Q: One residue stands out at this site: a lysine on a strand, its positive charge set among mostly greasy neighbours. What are the target and the starting binder?

A: The target is a class I SAM-dependent methyltransferase from the DPANN group, and the binder is a nanobody. Numbering is sequential along each chain. Poses and outcomes alike are computed estimates, and only experiments could confirm them.

Target sequence: MTYYDEIADGYDDLHKEEQEKKLVLIKKLISPSKNDLLLDVGCGSGISTRFWDCDRVGIDPSQKLIEIAIDKDGKGRYLVGSAESMPFKNCEFDFVISVSAIHNFKDYVKGLQEMHRVGKGTFVFSVLKKSAKFSQIMQAIMMNFPVQRIIKQEKDVVFLATATLSKTKFPELSK

Starting binder sequence: QVQLVESGGGLVQPGRSLRLSCAASGYILEDDFSAWYRQAPGKQRELVASILDEVFITYADSVKGRFTISRDNGKNTVYLQMNSLKPEDTAVYYCNVGVNEYWGQGTQVTVSS

Modelled complex:
Amino acid sequence: MTYYDEIADGYDDLHKEEQEKKLVLIKKLISPSKNDLLLDVGCGSGISTRFWDCDRVGIDPSQKLIEIAIDKDGKGRYLVGSAESMPFKNCEFDFVISVSAIHNFKDYVKGLQEMHRVGKGTFVFSVLKKSAKFSQIMQAIMMNFPVQRIIKQEKDVVFLATATLSKTKFPELSK
Amino acid sequence: QVQLVESGGGLVQPGRSLRLSCAASGYILEDDFSAWYRQAPGKQRELVASILDEVFITYADSVKGRFTISRDNGKNTVYLQMNSLKPEDTAVYYCNVGVNEYWGQGTQVTVSS
Repeated sequence: MTYYDEIADGYDDLHKEEQEKKLVLIKKLISPSKNDLLLDVGCGSGISTRFWDCDRVGIDPSQKLIEIAIDKDGKGRYLVGSAESMPFKNCEFDFVISVSAIHNFKDYVKGLQEMHRVGKGTFVFSVLKKSAKFSQIMQAIMMNFPVQRIIKQEKDVVFLATATLSKTKFPELSK
Repeated sequence: QVQLVESGGGLVQPGRSLRLSCAASGYILEDDFSAWYRQAPGKQRELVASILDEVFITYADSVKGRFTISRDNGKNTVYLQMNSLKPEDTAVYYCNVGVNEYWGQGTQVTVSS
């Protein structure tokens, strides 16, 4: 057992409990099947990625966190990269999630645009309420995504955006 | 049952102001999501302003600085103060509470010289 193995385990244990509380809430909002493809943007050490029993991909700018994610999840795919320019095709992912990470993007507008581009239409954003950028991030989400639910959590606000929900009652438009 | 009663629309000249009101019954607005949307003929419905927890407020770029969303929890009512109105603000304005859950029937705002 090396020094880096001990640090990696301690880092992962410290963050696991916090992230799992948010993920239990998110599990009430989306249910990926094993054949669905999920992208986790700003995945960190992969806690929010390996939570899902599906074909899963994580991306994060930290090489060290990606190495931890790979060590902990041999079935997931993990890439070092930025949210602002992701190496994925348009409409590639059935689910795109980002958990407590958007406030750390260098350009969250570009990051949100890239998430919109690569997703087929179902998105979950968990955004830290105490971030100085929270109102601006909420503005960008509300203006650019079909938000269907907003759930308050202890530290985050969780947004579910999906174009695939069938039932929204709208007033009849003018005739 | 939930009812949303919208009022305050009308025909006004450019540069004037209107205040829209949406009074809710059967649904508590405090600490929840409220929004105003608008839809012009032949266009998609767009978000104008939203408020969450009295502190998290969103505005469309086209109305920022001119419109103010607010909420009076004692009257269970959400407002849209619309100042410096322009012809491009002409639309039916809809109150939404609970994020797509309940909608008013809409109120017409027409800004015409």

Q: So how does the starting nanobody meet that lysine, K152?

A: In the model, the binder's D53, in CDR2, forms a salt bridge with it, and the backbone of D31, in CDR1, hydrogen-bonds to it. Around that charge the contacts are mostly greasy: binder F33 and L52 lie against target M142, I150, M138 and V157, and binder F56 meets target F134. In CDR3, V99 and N100 reach the target's V147 and Q148. This design is the first baseline.

Q: The first step is E54D/T58V/E101K. T58, in CDR2, sits against target Q139 and M143, while E54 and E101, in CDR2 and CDR3, have no steady contact. Is the variant a weaker or stronger partner for the target?

A: Stronger, the prediction says, and all three changes join the baseline. V58 now reaches M138 and M142 as well as Q139 and M143. Valine is greasier than threonine, which probably suits a patch rich in methionine. D54 and K101 still touch nothing steadily, and their share in the gain can't be separated out.

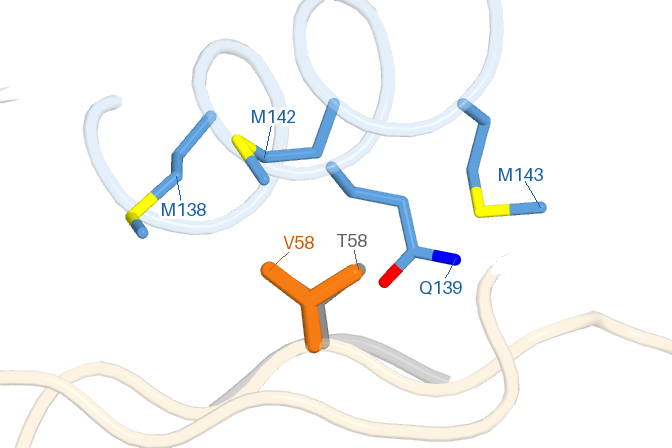
T58V in close-up, with the old side chain in gray, the new one in orange and target residues M138, Q139, M142 and M143 in blue. Only one of the repeated predictions is pictured each time, with dashes for its possible hydrogen bonds; the discussion ignores those that don't recur across predictions.

Q: Next is F33I/D53S/Y59S. F33 rests on target M142 and I150, D53 holds the salt bridge to K152, and Y59, in CDR2, bonds to Q139 through its backbone. In which direction does predicted affinity shift?

A: In neither; it is expected to stay about the same, so the baseline stands. I33 keeps I150 but loses M142, and S53 only grazes K152, as an uncharged side chain can't form a salt bridge. S59 keeps its backbone bond, which doesn't depend on the side chain. The contacts don't show what offsets the losses.

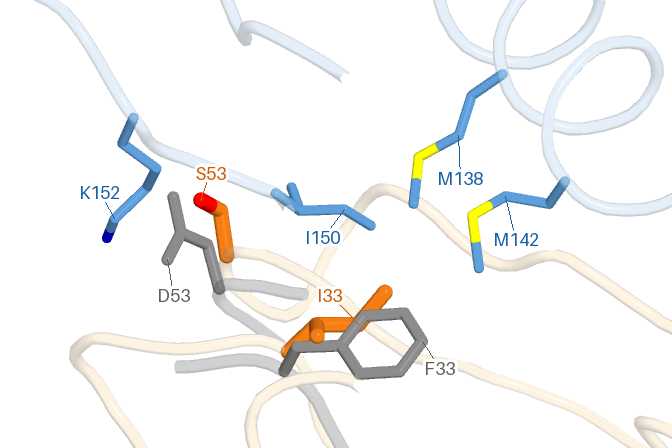
F33I and D53S in close-up, with target residues M138, M142, I150 and K152.

Q: Now S50Y/Y59I/N100Y. S50, in CDR2, has no steady contact. Y59 has its backbone bond to Q139, and the side chain of N100 hydrogen-bonds to Q148 and to the backbone of V147. Does this variant bind more tightly than the baseline?

A: No; binding is predicted to be far weaker, and the baseline is kept. The model can't place this variant reliably, so its new contacts can't be read. One likely factor is that tyrosine can't easily reproduce the hydrogen bonds of asparagine's compact amide, but three changes arrive together.

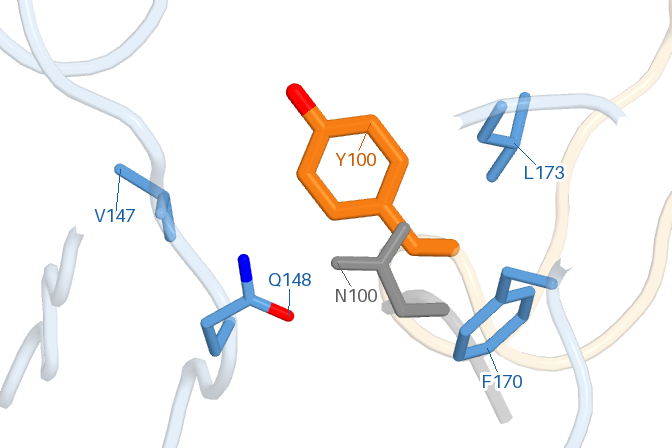
N100Y in close-up, with target residues V147, Q148, F170 and L173.

Q: The next step is D31Y/S50H/V99I. D31 offers its backbone bond to K152, S50 touches nothing steadily, and V99 lies along target V147, Q148, R149 and I150. Does this reduce how well the binder holds onto the target?

A: Yes, the predicted hold is much reduced, and the baseline doesn't move. Again there is no dependable pose to examine. V99I is a mild change, one greasy side chain for a slightly larger one, so the size of the drop remains unexplained.

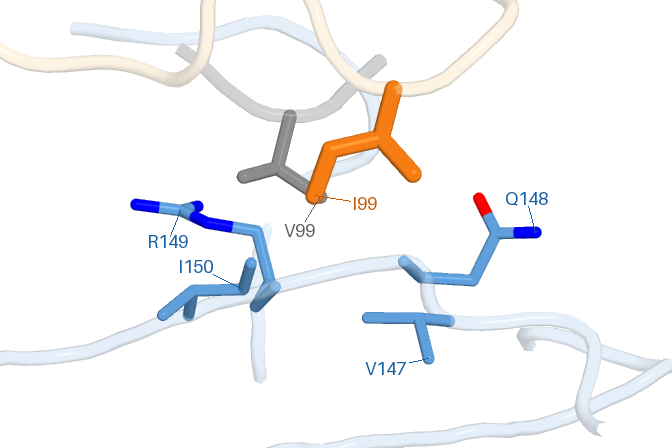
V99I in close-up, with target residues V147, Q148, R149 and I150.

Q: L29I/S34V comes next. Both residues are in CDR1, and neither has a steady contact with the target. Is the variant a weaker or stronger partner?

A: Stronger, by the prediction, so I29 and V34 enter the baseline. Neither new residue touches the target, but the neighbouring F33 now also meets M138. The benefit is probably indirect, perhaps through the way CDR1 is supported, though the contacts don't settle it.

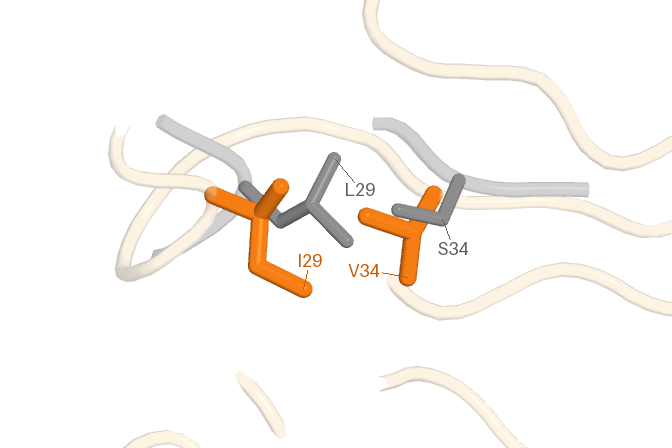
L29I and S34V in close-up, with no target residue near enough to be drawn.

Q: Then F33I/D53S returns, this time with Y59 left alone. F33 now touches M138, M142 and I150, and D53 still pairs with K152. Which way does predicted affinity move?

A: Sharply downward, so the baseline keeps F33 and D53. I33 retains only I150, and S53 has just a faint contact with K152. Losing both the aromatic surface and the charge pair probably hurts. Yet the same two changes, made with Y59S on an earlier baseline, came out level, so their cost seems to depend on the surroundings.

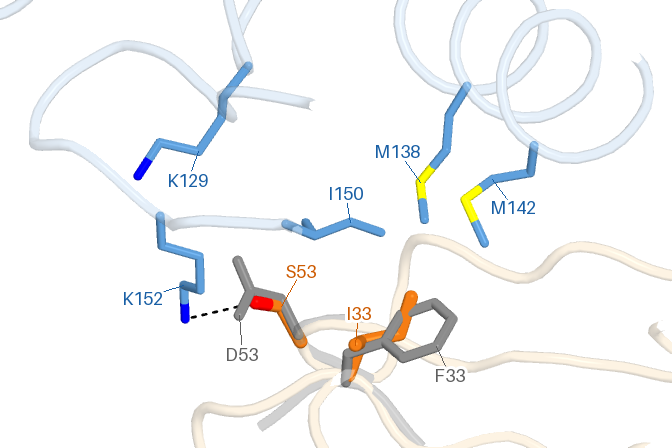
F33I and D53S in close-up on the newer baseline, with target residues K129, M138, M142, I150 and K152.

Q: What about D31T/L52F? D31 has its backbone bond to K152, and L52, in CDR2, covers M138, K152 and V157. Does the variant bind more tightly than the baseline?

A: No; it is predicted to bind far more weakly, and the baseline holds. F52 keeps all of L52's contacts and adds I150, while T31 loses touch with the target and F33 loses M138. Swapping D31 for a neutral residue removes a negative charge near K152, which may matter. More contact at position 52 clearly doesn't rescue the pair.

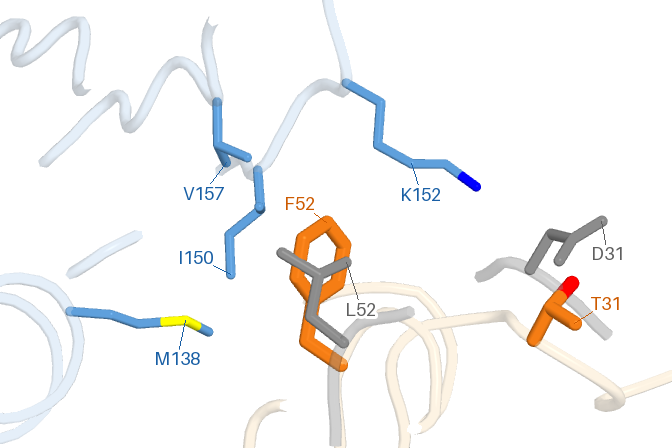
L52F and D31T in close-up, with target residues M138, I150, K152 and V157.

Q: The next step is F56G/Y59R. F56 sits against target F134, and Y59 makes its backbone bond to Q139. Does this reduce the binder's hold?

A: Yes, severely, in the prediction; F56 and Y59 remain in the baseline. The pose shifts, G56 touches nothing steadily and R59 only brushes Q139. V55 moves onto F134, but the D53 salt bridge disappears. Glycine has no side chain to replace the phenyl ring, a likely part of the loss.

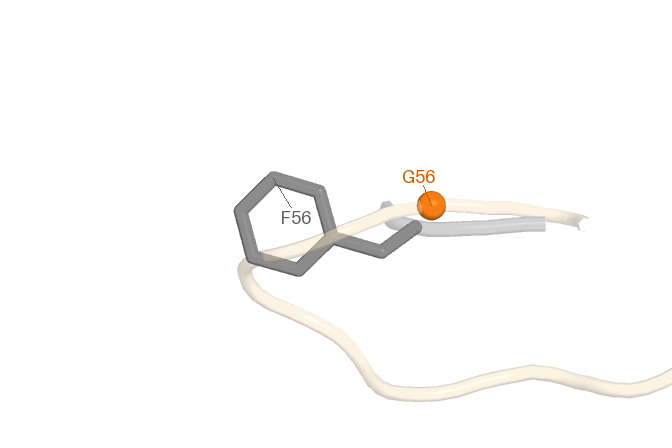
F56G in close-up, with the old binder laid onto the new pose and no target residue near enough to be drawn.

Q: Now S50E/N100S. In the current baseline S50 lightly meets M138, and N100 has only faint contacts with Q148, R149 and L173. Is this a weaker or stronger partner?

A: Much weaker, it is predicted, and the baseline is unchanged. No trustworthy pose emerges, so the new contacts stay unknown. Glutamate puts a charge near greasy M138, a plausible handicap, but N100S may contribute too.

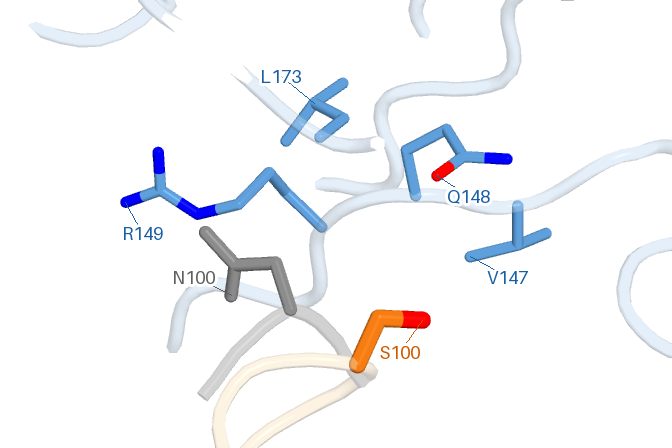
N100S in close-up, with the variant laid onto the earlier design's pose and target residues V147, Q148, R149 and L173 shown.

Q: S50G/F56N/V58F follows. S50 lightly meets M138, F56 sits on F134, and V58 touches M138, Q139 and M142. Which way does predicted affinity go?

A: Steeply downward, leaving the baseline as it was. N56 still reaches F134, and F58 keeps M138 and M142 but not Q139. L52 gains a backbone bond to K152, while D53 loses its salt bridge. Asparagine is a polar stand-in for an aromatic ring against F134, which probably costs something, though the three changes can't be told apart.

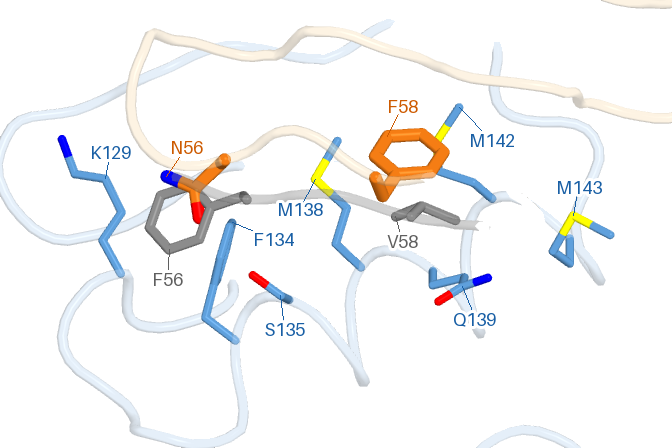
V58F and F56N in close-up, with target residues K129, F134, S135, M138, Q139, M142 and M143.

Q: Next, F56V/Y59M. F56 again rests on F134, and Y59 has its backbone bond to Q139. Does the variant bind more tightly than the baseline?

A: No; binding is predicted to be far weaker, and the baseline stays put. The pose shifts, V56 has no steady contact and M59 only skims S135. I57 gains M138 and V99 keeps V147, but L52 loses M138 and D31 its backbone bond. Valine is greasy but much smaller than phenylalanine, so it may not reach F134.

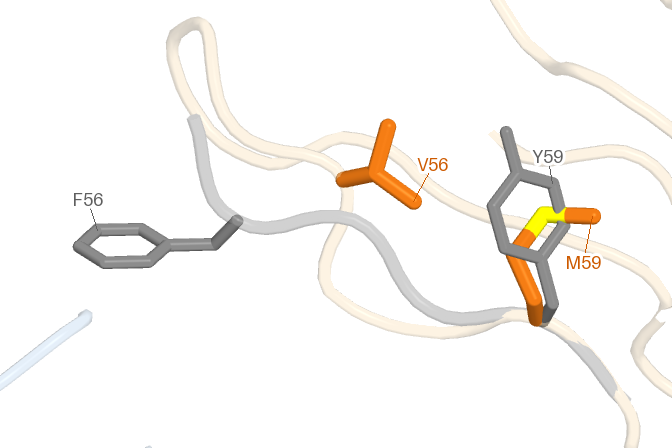
F56V and Y59M in close-up, with the old binder laid onto the new pose and no target residue near enough to be drawn.

Q: Consider L52M/F56M/V58W. L52 covers M138, K152 and V157, F56 meets F134, and V58 touches M138, Q139 and M142. Does this loosen the hold on the target?

A: Yes, by a wide margin in the prediction, so the baseline is retained. The model settles on no reliable pose. Tryptophan is far bulkier than valine and may be too large for this spot, but the two methionines could be just as responsible.

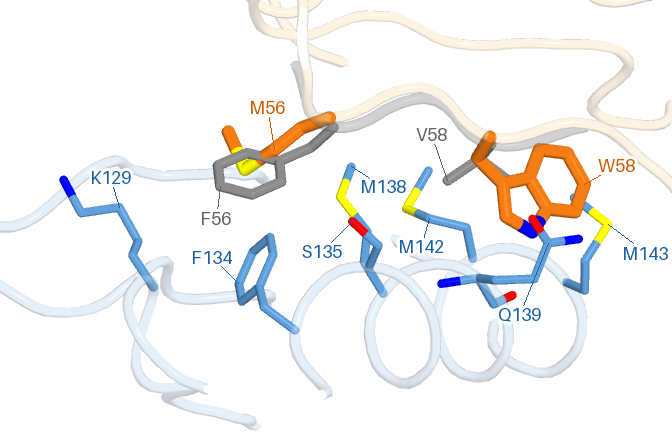
V58W and F56M in close-up, with the variant laid onto the earlier design's pose and target residues K129, F134, S135, M138, Q139, M142 and M143 shown.

Q: The next step is E30G/V55D. E30, in CDR1, has no steady contact, and V55, in CDR2, lightly meets S135. Weaker or stronger?

A: Stronger, it is predicted, and both changes are carried forward. Neither G30 nor D55 holds the target directly. The pose shifts instead: Y37 gains M143, L52 gains I150 and F56 gains V157, while D31's backbone bond to K152 is lost. The added greasy contact probably helps, though why these two changes bring it about isn't clear.

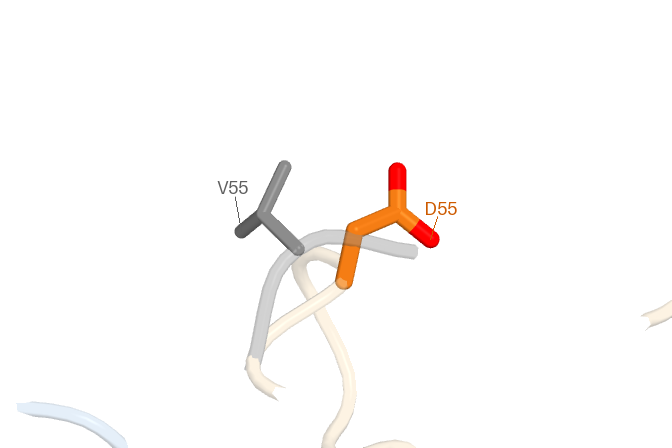
V55D in close-up, with the old binder laid onto the new pose and no target residue near enough to be drawn.

Q: Now V58Q/K101D. V58 lies against F134, S135 and M138, and K101 has a faint contact with K169. Which way does predicted affinity shift?

A: Downward, plainly but not drastically, so V58 and K101 stay in the baseline. Q58 keeps F134 and M138 and gains a hydrogen bond to S135, while D101 has only a slight contact with T168. Burying a polar side chain among greasy ones probably costs more than that bond returns, although K101D may share the blame.

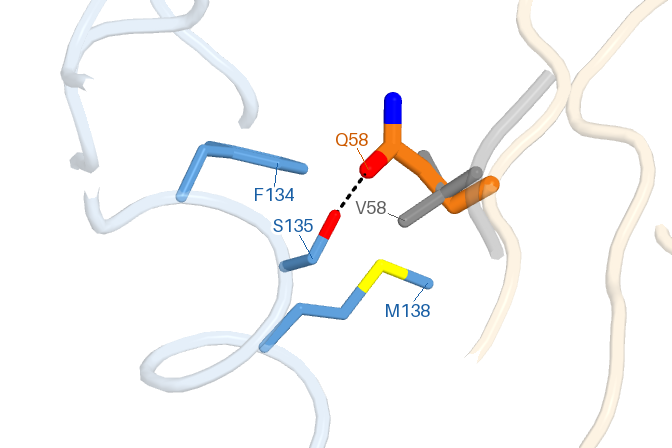
V58Q in close-up, with target residues F134, S135 and M138.

Q: And D54E/F56E/V58L? D54 lightly meets K152, F56 now spans K129, F134, K152 and V157, and V58 touches F134, S135 and M138. Does this variant bind more tightly than the baseline?

A: No; it is expected to bind far more weakly, and the baseline stands. E56 keeps F134 and gains a hydrogen bond to S135, but loses K129, K152 and V157. L58 meets S135 and Q139 instead, and the pose shifts. A charged side chain is a poor substitute for a ring on a greasy surface, which likely contributes.

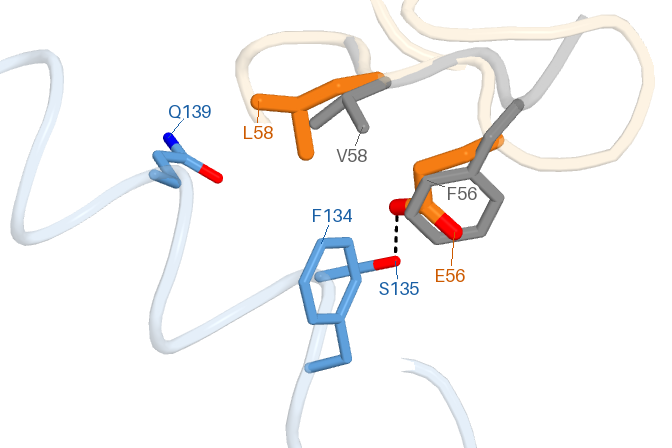
F56E and V58L in close-up, with the old binder laid onto the new pose and target residues F134, S135 and Q139 shown.

Q: Which design is the overall best, then?

A: The one completed by E30G/V55D, which also carries E54D/T58V/E101K and L29I/S34V. It is predicted to bind far better than the start.

Final binder sequence: QVQLVESGGGLVQPGRSLRLSCAASGYIIGDDFVAWYRQAPGKQRELVASILDDDFIVYADSVKGRFTISRDNGKNTVYLQMNSLKPEDTAVYYCNVGVNKYWGQGTQVTVSS

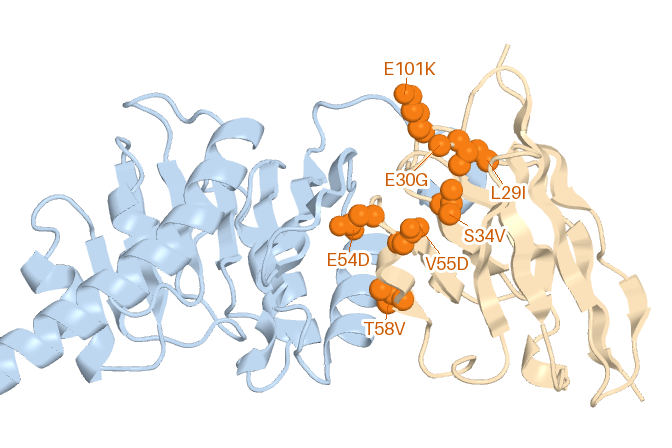
The whole final complex, with the target in pale blue, the binder in pale orange and the side chains that differ from the start as orange spheres.

Q: What does this target seem to want from a binder?

A: The predictions favor a greasy CDR2 surface with the right sizes in the right places. Position 56 wants phenylalanine, which spans K129, F134, K152 and V157 in the final model; glycine, asparagine, valine, methionine and glutamate all accompany large losses. Position 58 favors valine: glutamine, leucine, phenylalanine and tryptophan all come with losses. L52, against M138, I150 and V157, is best kept, since neither phenylalanine nor methionine comes out ahead.

In CDR1, F33 covers M142 and I150, and isoleucine there gives one level result and one large loss, both alongside D53S. An acid at 53 is the cautious choice opposite K152, though its salt bridge isn't among the final model's main contacts. In CDR3, V99 lies along V147, Q148 and I150, while N100 bonds to the backbone of V147. Changes at either accompany large losses, as does every replacement of the small S50.

What to avoid, then, is polarity or charge at 56 and 58, and added bulk at 58. Most of these changes were made in company, so each lesson is a leaning rather than a proven rule. The gains also show that residues with no steady contact, such as those at 29, 30 and 34, can still be worth changing.